Q: The target is the membrane fusion subunit of a Prosthecochloris RND-family efflux transporter.

Target sequence: MKYRTLCVVLALPLMLGACHPEQETSAPPEQEVVIAQVDGISEAVELPGDRMPGVAVPSDAVFRRGQLEGVQVVRGDGTVVIRWVRSGSAYDGMTEILSGIEQGEKVLFPYDLTVKEGYKAEQKQ

Starting antibody Fv, each chain numbered sequentially: VH: QVQLQQPGAEVVKPGASVRLSCKASGYTFKFSSINWVKQRPGQGLEWIGNIFPGFGSTNHNEKFKSKATLTADTSSSTAYMQLSSLTSDDSAVYYCARYESKYYGLGYWGQGTTLTVSS VL: DVQMTQSPASLSVSVGETVTITCRASENIEESLAWYQQKQGKSPQLLVYAADKLEAGVPSRFSGSGSGTQYSLKINSLQSEDFGSYYCQHGTYKSITFGSGTKLEIK

Folding the sequences together gives this model.
């Protein structure tokens, strides 16, 4: 939401240069959406074989921060959010996600530290 | 087991070009970037740039953008760096190394190619 | 672009001593920092990743620490095989910056 201060330049003497602040609902200014050009967006895929349904993502989508593991999820509107996950085994460049991601969700890969939450992701040409 | 294989040495004349190779094995080549690092005798490490083979995308240290051309052949799991307009300043050991996000860094290195630019 | 300032440039120390090498980033790098050991004539080898995690096979006398802009590598009770050069590194998959290095020599 925009903050707007209506300062009327000092037009009248006894108005004391009155700013008649029109009280807007002052929310933080509408943030410009930062658009990030990213290399890859991958869908979480069902694991092959006889295993219980599970999901995997490219191994380089998974990052560590302290004791936590995460991925960068791309929501339907293109907005990036961090999703904390529990990873399992890695194979063939993919990492099993035991919890935190469902099949069909989209993640950035490789993990990109410069892409912050709230950015919109667009895949490079 | 992850391995990055590089030729041990190359000798070239000033003004020429050379293409250095880095053959990867033991992991899925297209899912990790290959990074190139220069080290002159007795000097530190300089990052040249990388290629992400699955996308074909490259990034360069600006110092090397006109010097180095990075390519990859996913069918042979081989990354290449071409160095152009060689001078004696290009004499160095050149490493390739695999970046992994879990490391924020380079877990596996080739043995390096010693390039000698000599008249 | 992130600048990495590594110090000291060299140290002359004896076996059994404890050494600390520091690395400062020009901006918060959120622990995206690794440490490498390079012995003469060899490729660098990863010692520490994500600021404080030891790579497999690295002796526990090595430890990494730090957050934000300030990071350190500590080597307790140096052994003869620990002499060589050490580098810090900040990196993303798009860009890597090395510190200038620290040469650790036997006194």

A: All structures and binding changes here are computed predictions, not measurements.

Q: Does heavy-chain Glu100 to Gln, with light-chain Tyr49 to Phe, improve binding?

A: Yes, predicted binding improves, making this design the incumbent. Before and after, these residues only graze target Asp60 and Arg64, respectively. Removing a negative charge near Asp60 may help, but neither substitution is isolated.

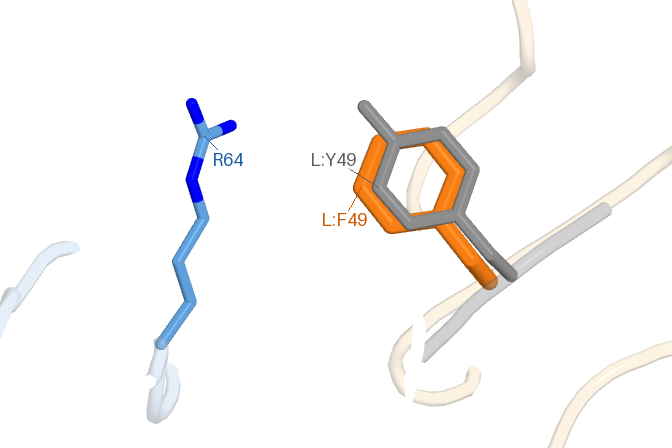
Light-chain Tyr49 to Phe near target Arg64, with the old side chain gray, the new orange and the target blue. The close-ups each come from a single predicted structure, whose polar contacts are dashed; only those that persist from model to model count as bonds in the text.

Q: Is heavy-chain Tyr99 to Asn plus Ser101 to Tyr harmful or helpful?

A: Very harmful, the model suggests, and no reliable pose emerges. Ser101 hydrogen-bonds and packs with target Asp60, which Tyr99 brushes. A bulky ring may not fit the serine's place.

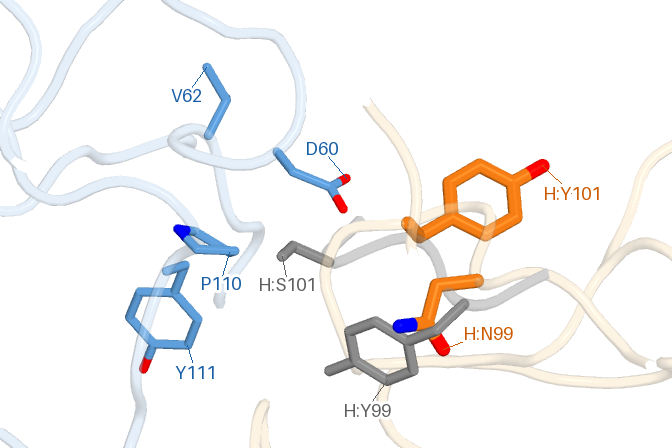
Heavy-chain Tyr99 to Asn and Ser101 to Tyr, overlaid on the earlier pose near target Asp60 and Pro110.

Q: What are heavy-chain Lys30 to Thr and Lys102 to Asn likely to do?

A: Diminish predicted binding. Position 30 has no lasting contact either way, while 102 goes from grazing target Val62 to grazing Arg64 too. These contacts don't explain the loss.

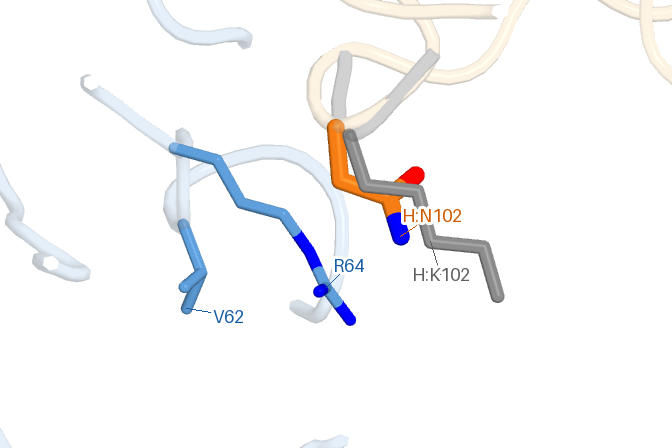
Heavy-chain Lys102 to Asn near target Val62 and Arg64.

Q: Is heavy-chain Phe52 to Leu likely to hurt?

A: No, it is predicted to help, and the incumbent takes it. This CDR-H2 residue keeps packing against target Pro110 and trades Phe109 for Asp39, while heavy-chain Phe31 leaves target Gly93. A smaller hydrophobic side chain may fit better.

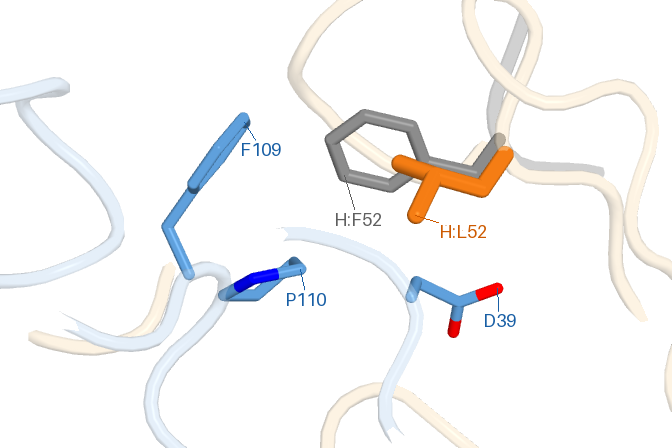
Heavy-chain Phe52 to Leu near target Asp39, Phe109 and Pro110.

Q: Tighter or looser after heavy-chain Ser57 to Arg and Tyr104 to Met?

A: Much looser in the prediction, with the pose uncertain. Ser57 hydrogen-bonds to target Asp39; Tyr104 bonds to the target's Arg64 backbone and rests against Tyr111. Long, flexible replacements may disturb either site.

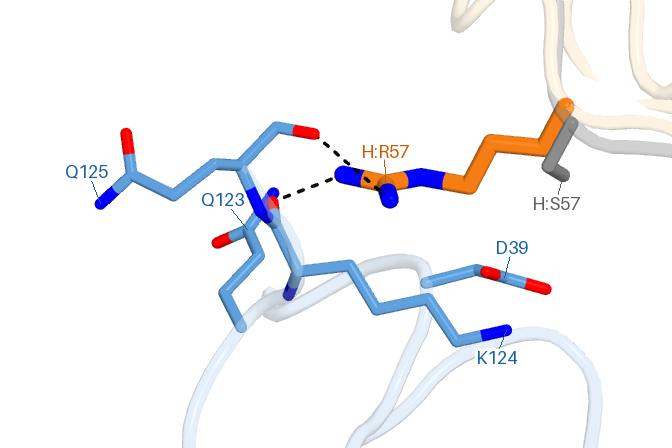
Heavy-chain Ser57 to Arg near target Asp39 and Lys124.

Q: True or false: with heavy-chain Leu52 to Gln and light-chain Lys53 to Arg, binding falls below the incumbent's.

A: True, modelled binding falls sharply. Gln52 only skims target Asp39 and Pro110, where leucine packs. Arg53 keeps a bond to the target's Gly66 backbone but replaces packing against Arg64 with possible charge repulsion. Light-chain Tyr93 also loses its bond to target Asp39, though CDR-H1 gains contacts.

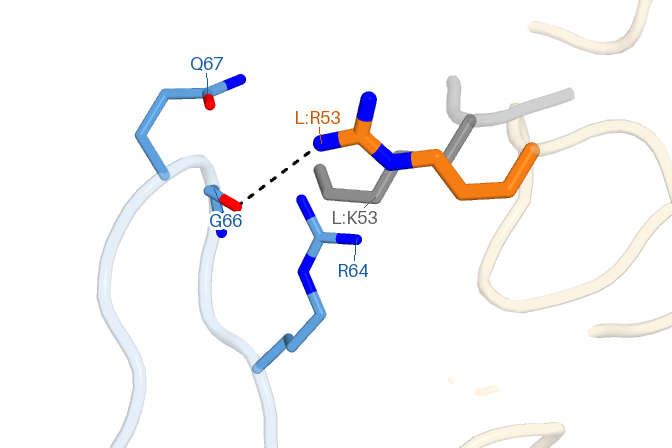
Light-chain Lys53 to Arg near target Arg64 and Gly66.

Q: Does heavy-chain Gln100 to Asn, with light-chain Lys94 to Asn, improve binding?

A: No, predicted binding is far worse, without a dependable pose. Gln100 hardly reaches target Asp60, so the likelier cause is losing Lys94's salt bridge to target Asp112, which neutral asparagine cannot form.

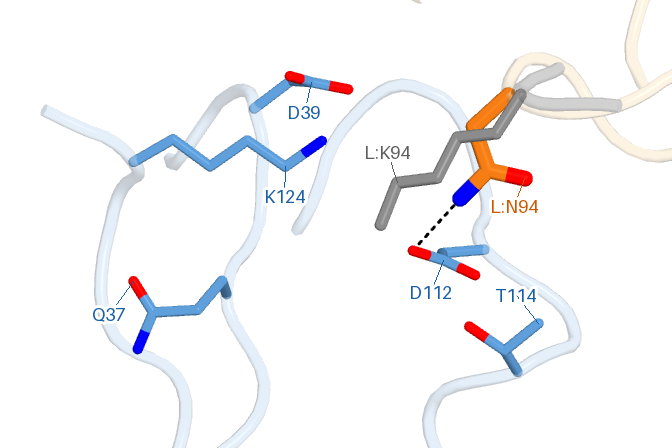
Light-chain Lys94 to Asn near target Asp112 and Lys124.

Q: Is light-chain Glu30 to Trp harmful or helpful?

A: Very harmful, according to the model, which cannot place the antibody confidently. Glu30 forms a salt bridge with target Arg65 and lies against Leu113. Lost charge or added bulk could be responsible.

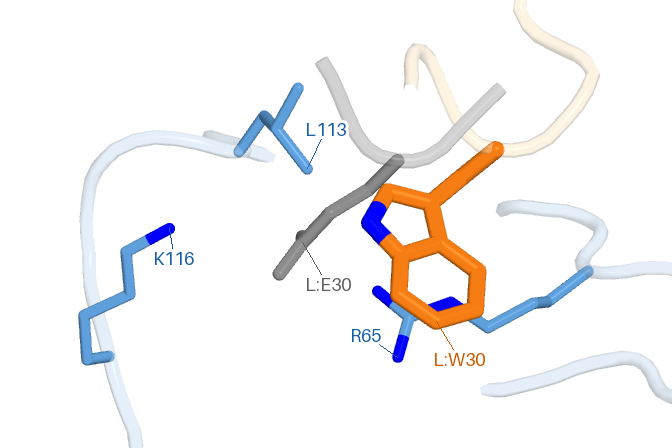
Light-chain Glu30 to Trp near target Arg65, Leu113 and Lys116.

Q: What are light-chain Ile29 to Asp and Lys53 to Asn likely to do?

A: Little to predicted binding, so the incumbent stays. Position 29 grazes target Leu113 either way. Asn53 gives up lysine's packing against target Arg64 and bond to Gly66, while light-chain Thr92 gains packing against target Leu113.

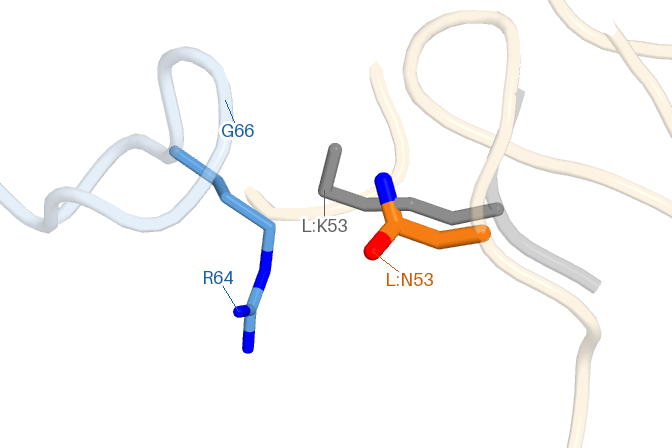
Light-chain Lys53 to Asn near target Arg64 and Gly66.

Q: Is heavy-chain Ser32 to Arg, with light-chain Glu30 to His, likely to hurt?

A: Yes, a large loss is predicted, with no trustworthy pose. Ser32 only brushes target Asp60, though arginine might crowd it. Histidine, like tryptophan, removes Glu30's negative charge, suggesting that its salt bridge matters.

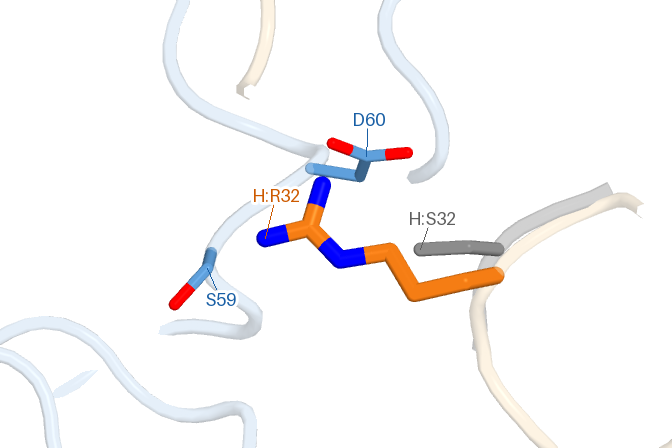
Heavy-chain Ser32 to Arg, overlaid on the earlier pose near target Ser59 and Asp60.

Q: Tighter or looser after light-chain Lys53 to Leu?

A: Neither, really, in the prediction, and the incumbent stands. Leucine loses the bond to the target's Gly66 backbone and merely skims Arg64, so lysine's contacts seem dispensable.

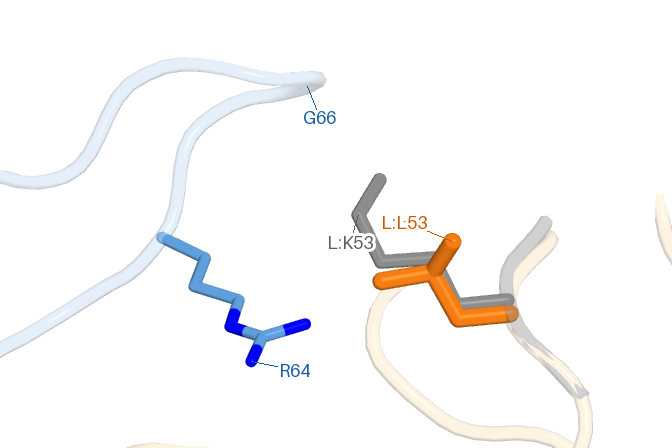
Light-chain Lys53 to Leu near target Arg64 and Gly66.

Q: True or false: heavy-chain Leu52 to Thr plus Tyr104 to Phe weakens binding.

A: True, computed binding is far weaker and the pose unresolved. Threonine may not reproduce leucine's packing against target Asp39 and Pro110, and phenylalanine has no hydroxyl to offer the target's Arg64 backbone. Either could matter.

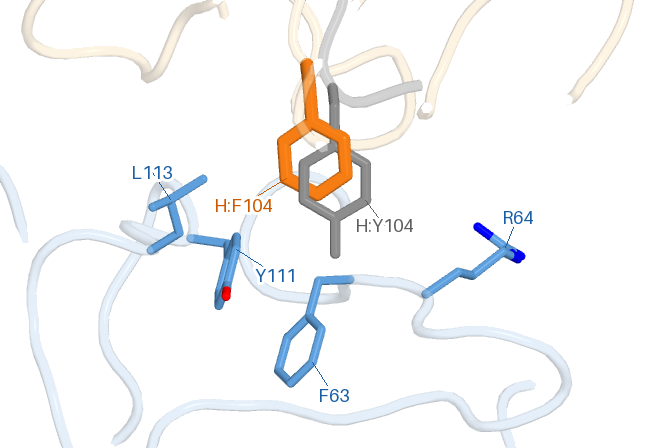
Heavy-chain Tyr104 to Phe near target Arg64 and Tyr111.

Q: Does heavy-chain Lys102 to Arg, with light-chain Tyr93 to Pro, improve binding?

A: Yes, in the model, and both join the incumbent. Position 102 shifts from grazing target Val62 and Arg64 to grazing Asp60. Pro93 keeps tyrosine's packing against target Pro110 and Asp112 but loses Asp39, and CDR-H2 sheds contacts too. However, heavy-chain Thr28 gains a hydrogen bond to target Asp92, and heavy-chain Phe31 reaches target Pro58 and Gly93, hinting at a favorable reseating.

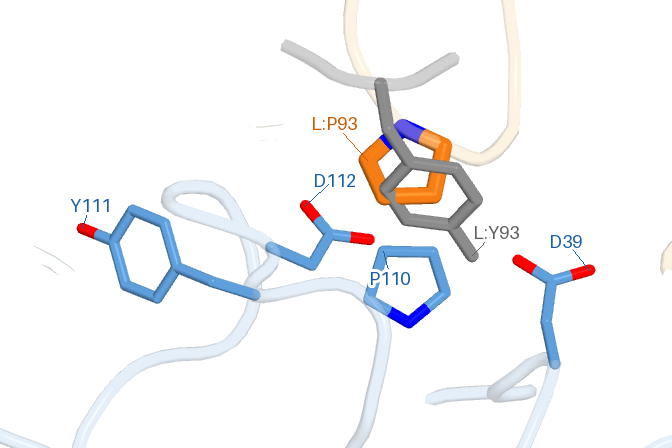
Light-chain Tyr93 to Pro near target Asp39, Pro110 and Asp112.

Q: Is heavy-chain Phe55 to Glu plus Arg102 to Tyr harmful or helpful?

A: Very harmful, by prediction, leaving no convincing pose. Arg102 scarcely meets target Asp60, but Phe55 packs against target Gly40, Ile41, Phe109 and Gln123. Glutamate may forfeit that packing and repel the target's nearby Asp39.

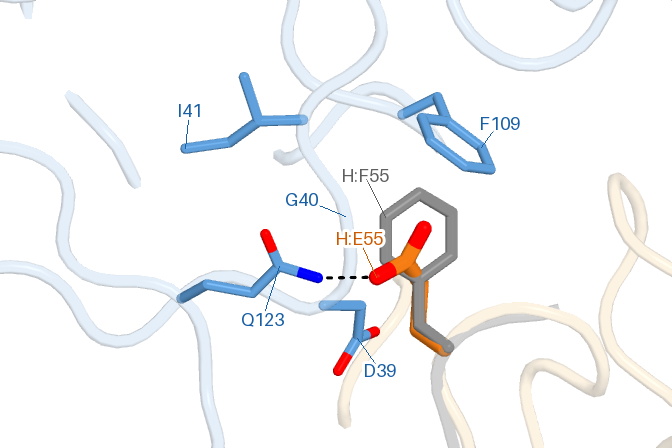
Heavy-chain Phe55 to Glu near target Asp39, Ile41 and Phe109.

Q: What are heavy-chain Phe31 to Leu and Phe55 to Asn likely to do?

A: Enhance predicted binding, giving a new incumbent. Leu31 lets go of target Pro58 but keeps Gly93, Met94 and Phe109. Asn55 trades the ring's packing for a hydrogen bond to the target's Asp39 backbone, where a neutral amide may suit. Heavy-chain Ser57 loses its bond to that backbone, while heavy-chain Tyr99 gains packing against target Pro110.

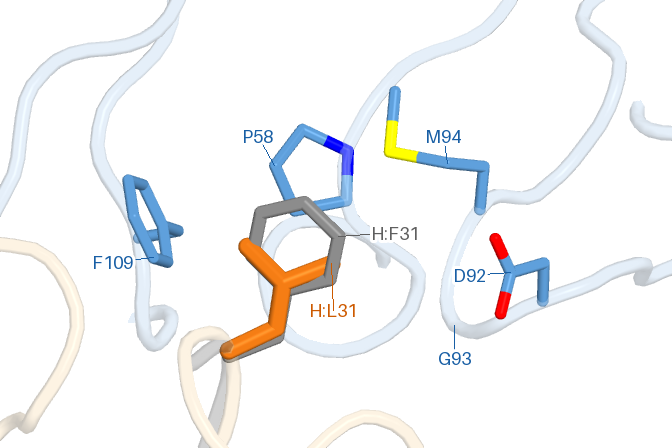
Heavy-chain Phe31 to Leu near target Gly93, Met94 and Phe109.

Q: Are heavy-chain Thr58 to Tyr and Ser101 to Asn likely to hurt?

A: Yes, predicted binding drops steeply. Position 58 keeps its backbone bond to target Lys124, but Asn101 loses all of serine's contacts with target Asp60, the likelier cause. Heavy-chain Tyr99 also leaves target Pro110, and heavy-chain Arg102 engages target Val62 while nearing the like-charged Arg64.

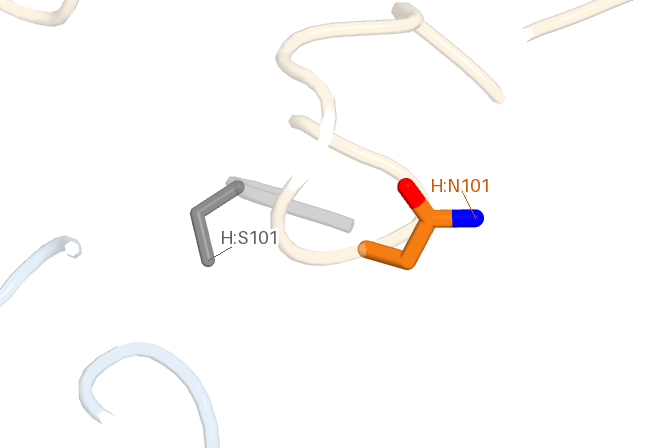
Heavy-chain Ser101 to Asn, with the old binder overlaid on the new pose and no target residue close enough to draw.

Q: Tighter or looser after heavy-chain Leu31 to Gln and Asn55 to Tyr?

A: Looser, as modelled. Gln31 keeps target Phe109 but loses Gly93 and Met94. Tyr55 restores ring packing and bonds to the target backbone at Ile41 instead of Asp39. Heavy-chain Ser57 gains contacts, while heavy-chain Tyr99 leaves target Pro110. The lost nonpolar packing may outweigh the gains.

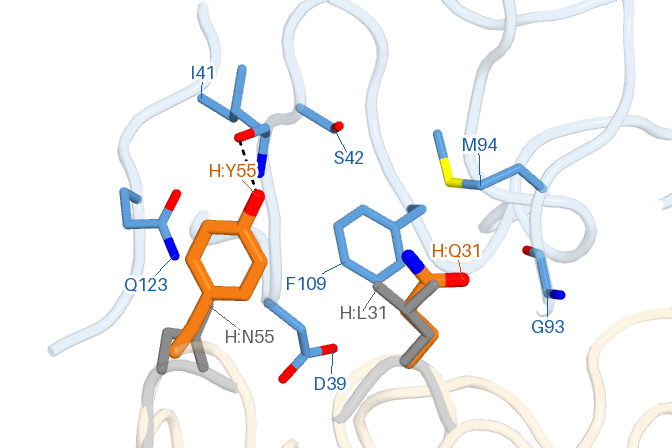
Heavy-chain Leu31 to Gln and Asn55 to Tyr near target Asp39, Ile41, Met94 and Phe109.

Q: Which design is best overall?

A: The one carrying heavy-chain Leu31, Leu52, Asn55, Gln100 and Arg102 with light-chain Phe49 and Pro93. It is predicted to bind far better than the start, with a confident interface.

Its sequence: VH: QVQLQQPGAEVVKPGASVRLSCKASGYTFKLSSINWVKQRPGQGLEWIGNILPGNGSTNHNEKFKSKATLTADTSSSTAYMQLSSLTSDDSAVYYCARYQSRYYGLGYWGQGTTLTVSS VL: DVQMTQSPASLSVSVGETVTITCRASENIEESLAWYQQKQGKSPQLLVFAADKLEAGVPSRFSGSGSGTQYSLKINSLQSEDFGSYYCQHGTPKSITFGSGTKLEIK

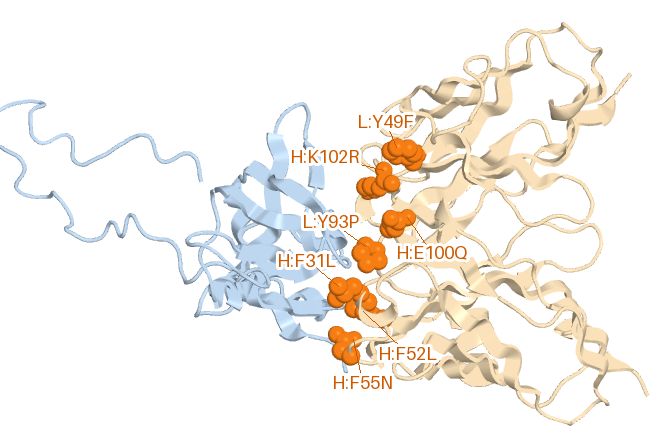
The final complex, with the target pale blue, the binder pale orange and substituted side chains as orange spheres.

Q: What does this target want from a binder?

A: The predictions favor small polar residues at the target's aspartates: heavy-chain Ser101 at Asp60, and heavy-chain Asn55, Ser57 and Asn59 at Asp39. They favor hydrophobic packing along target Phe109 to Leu113, from heavy-chain Leu31, Leu52, Tyr99 and Tyr104 and light-chain Pro93. They also favor complementary charges: light-chain Lys94 with target Asp112, and light-chain Glu30 with target Arg65 or, in the final design, Lys116. Light-chain position 53 tolerates neutral replacements.

They disfavor removing those salt bridges and, on the heavy chain, enlarging Ser57 or Ser101, making 31 or 52 polar, making 55 acidic, or replacing Tyr104. Most of this is inferred from paired substitutions; only heavy-chain 52 and light-chain 30 and 53 are ever changed alone.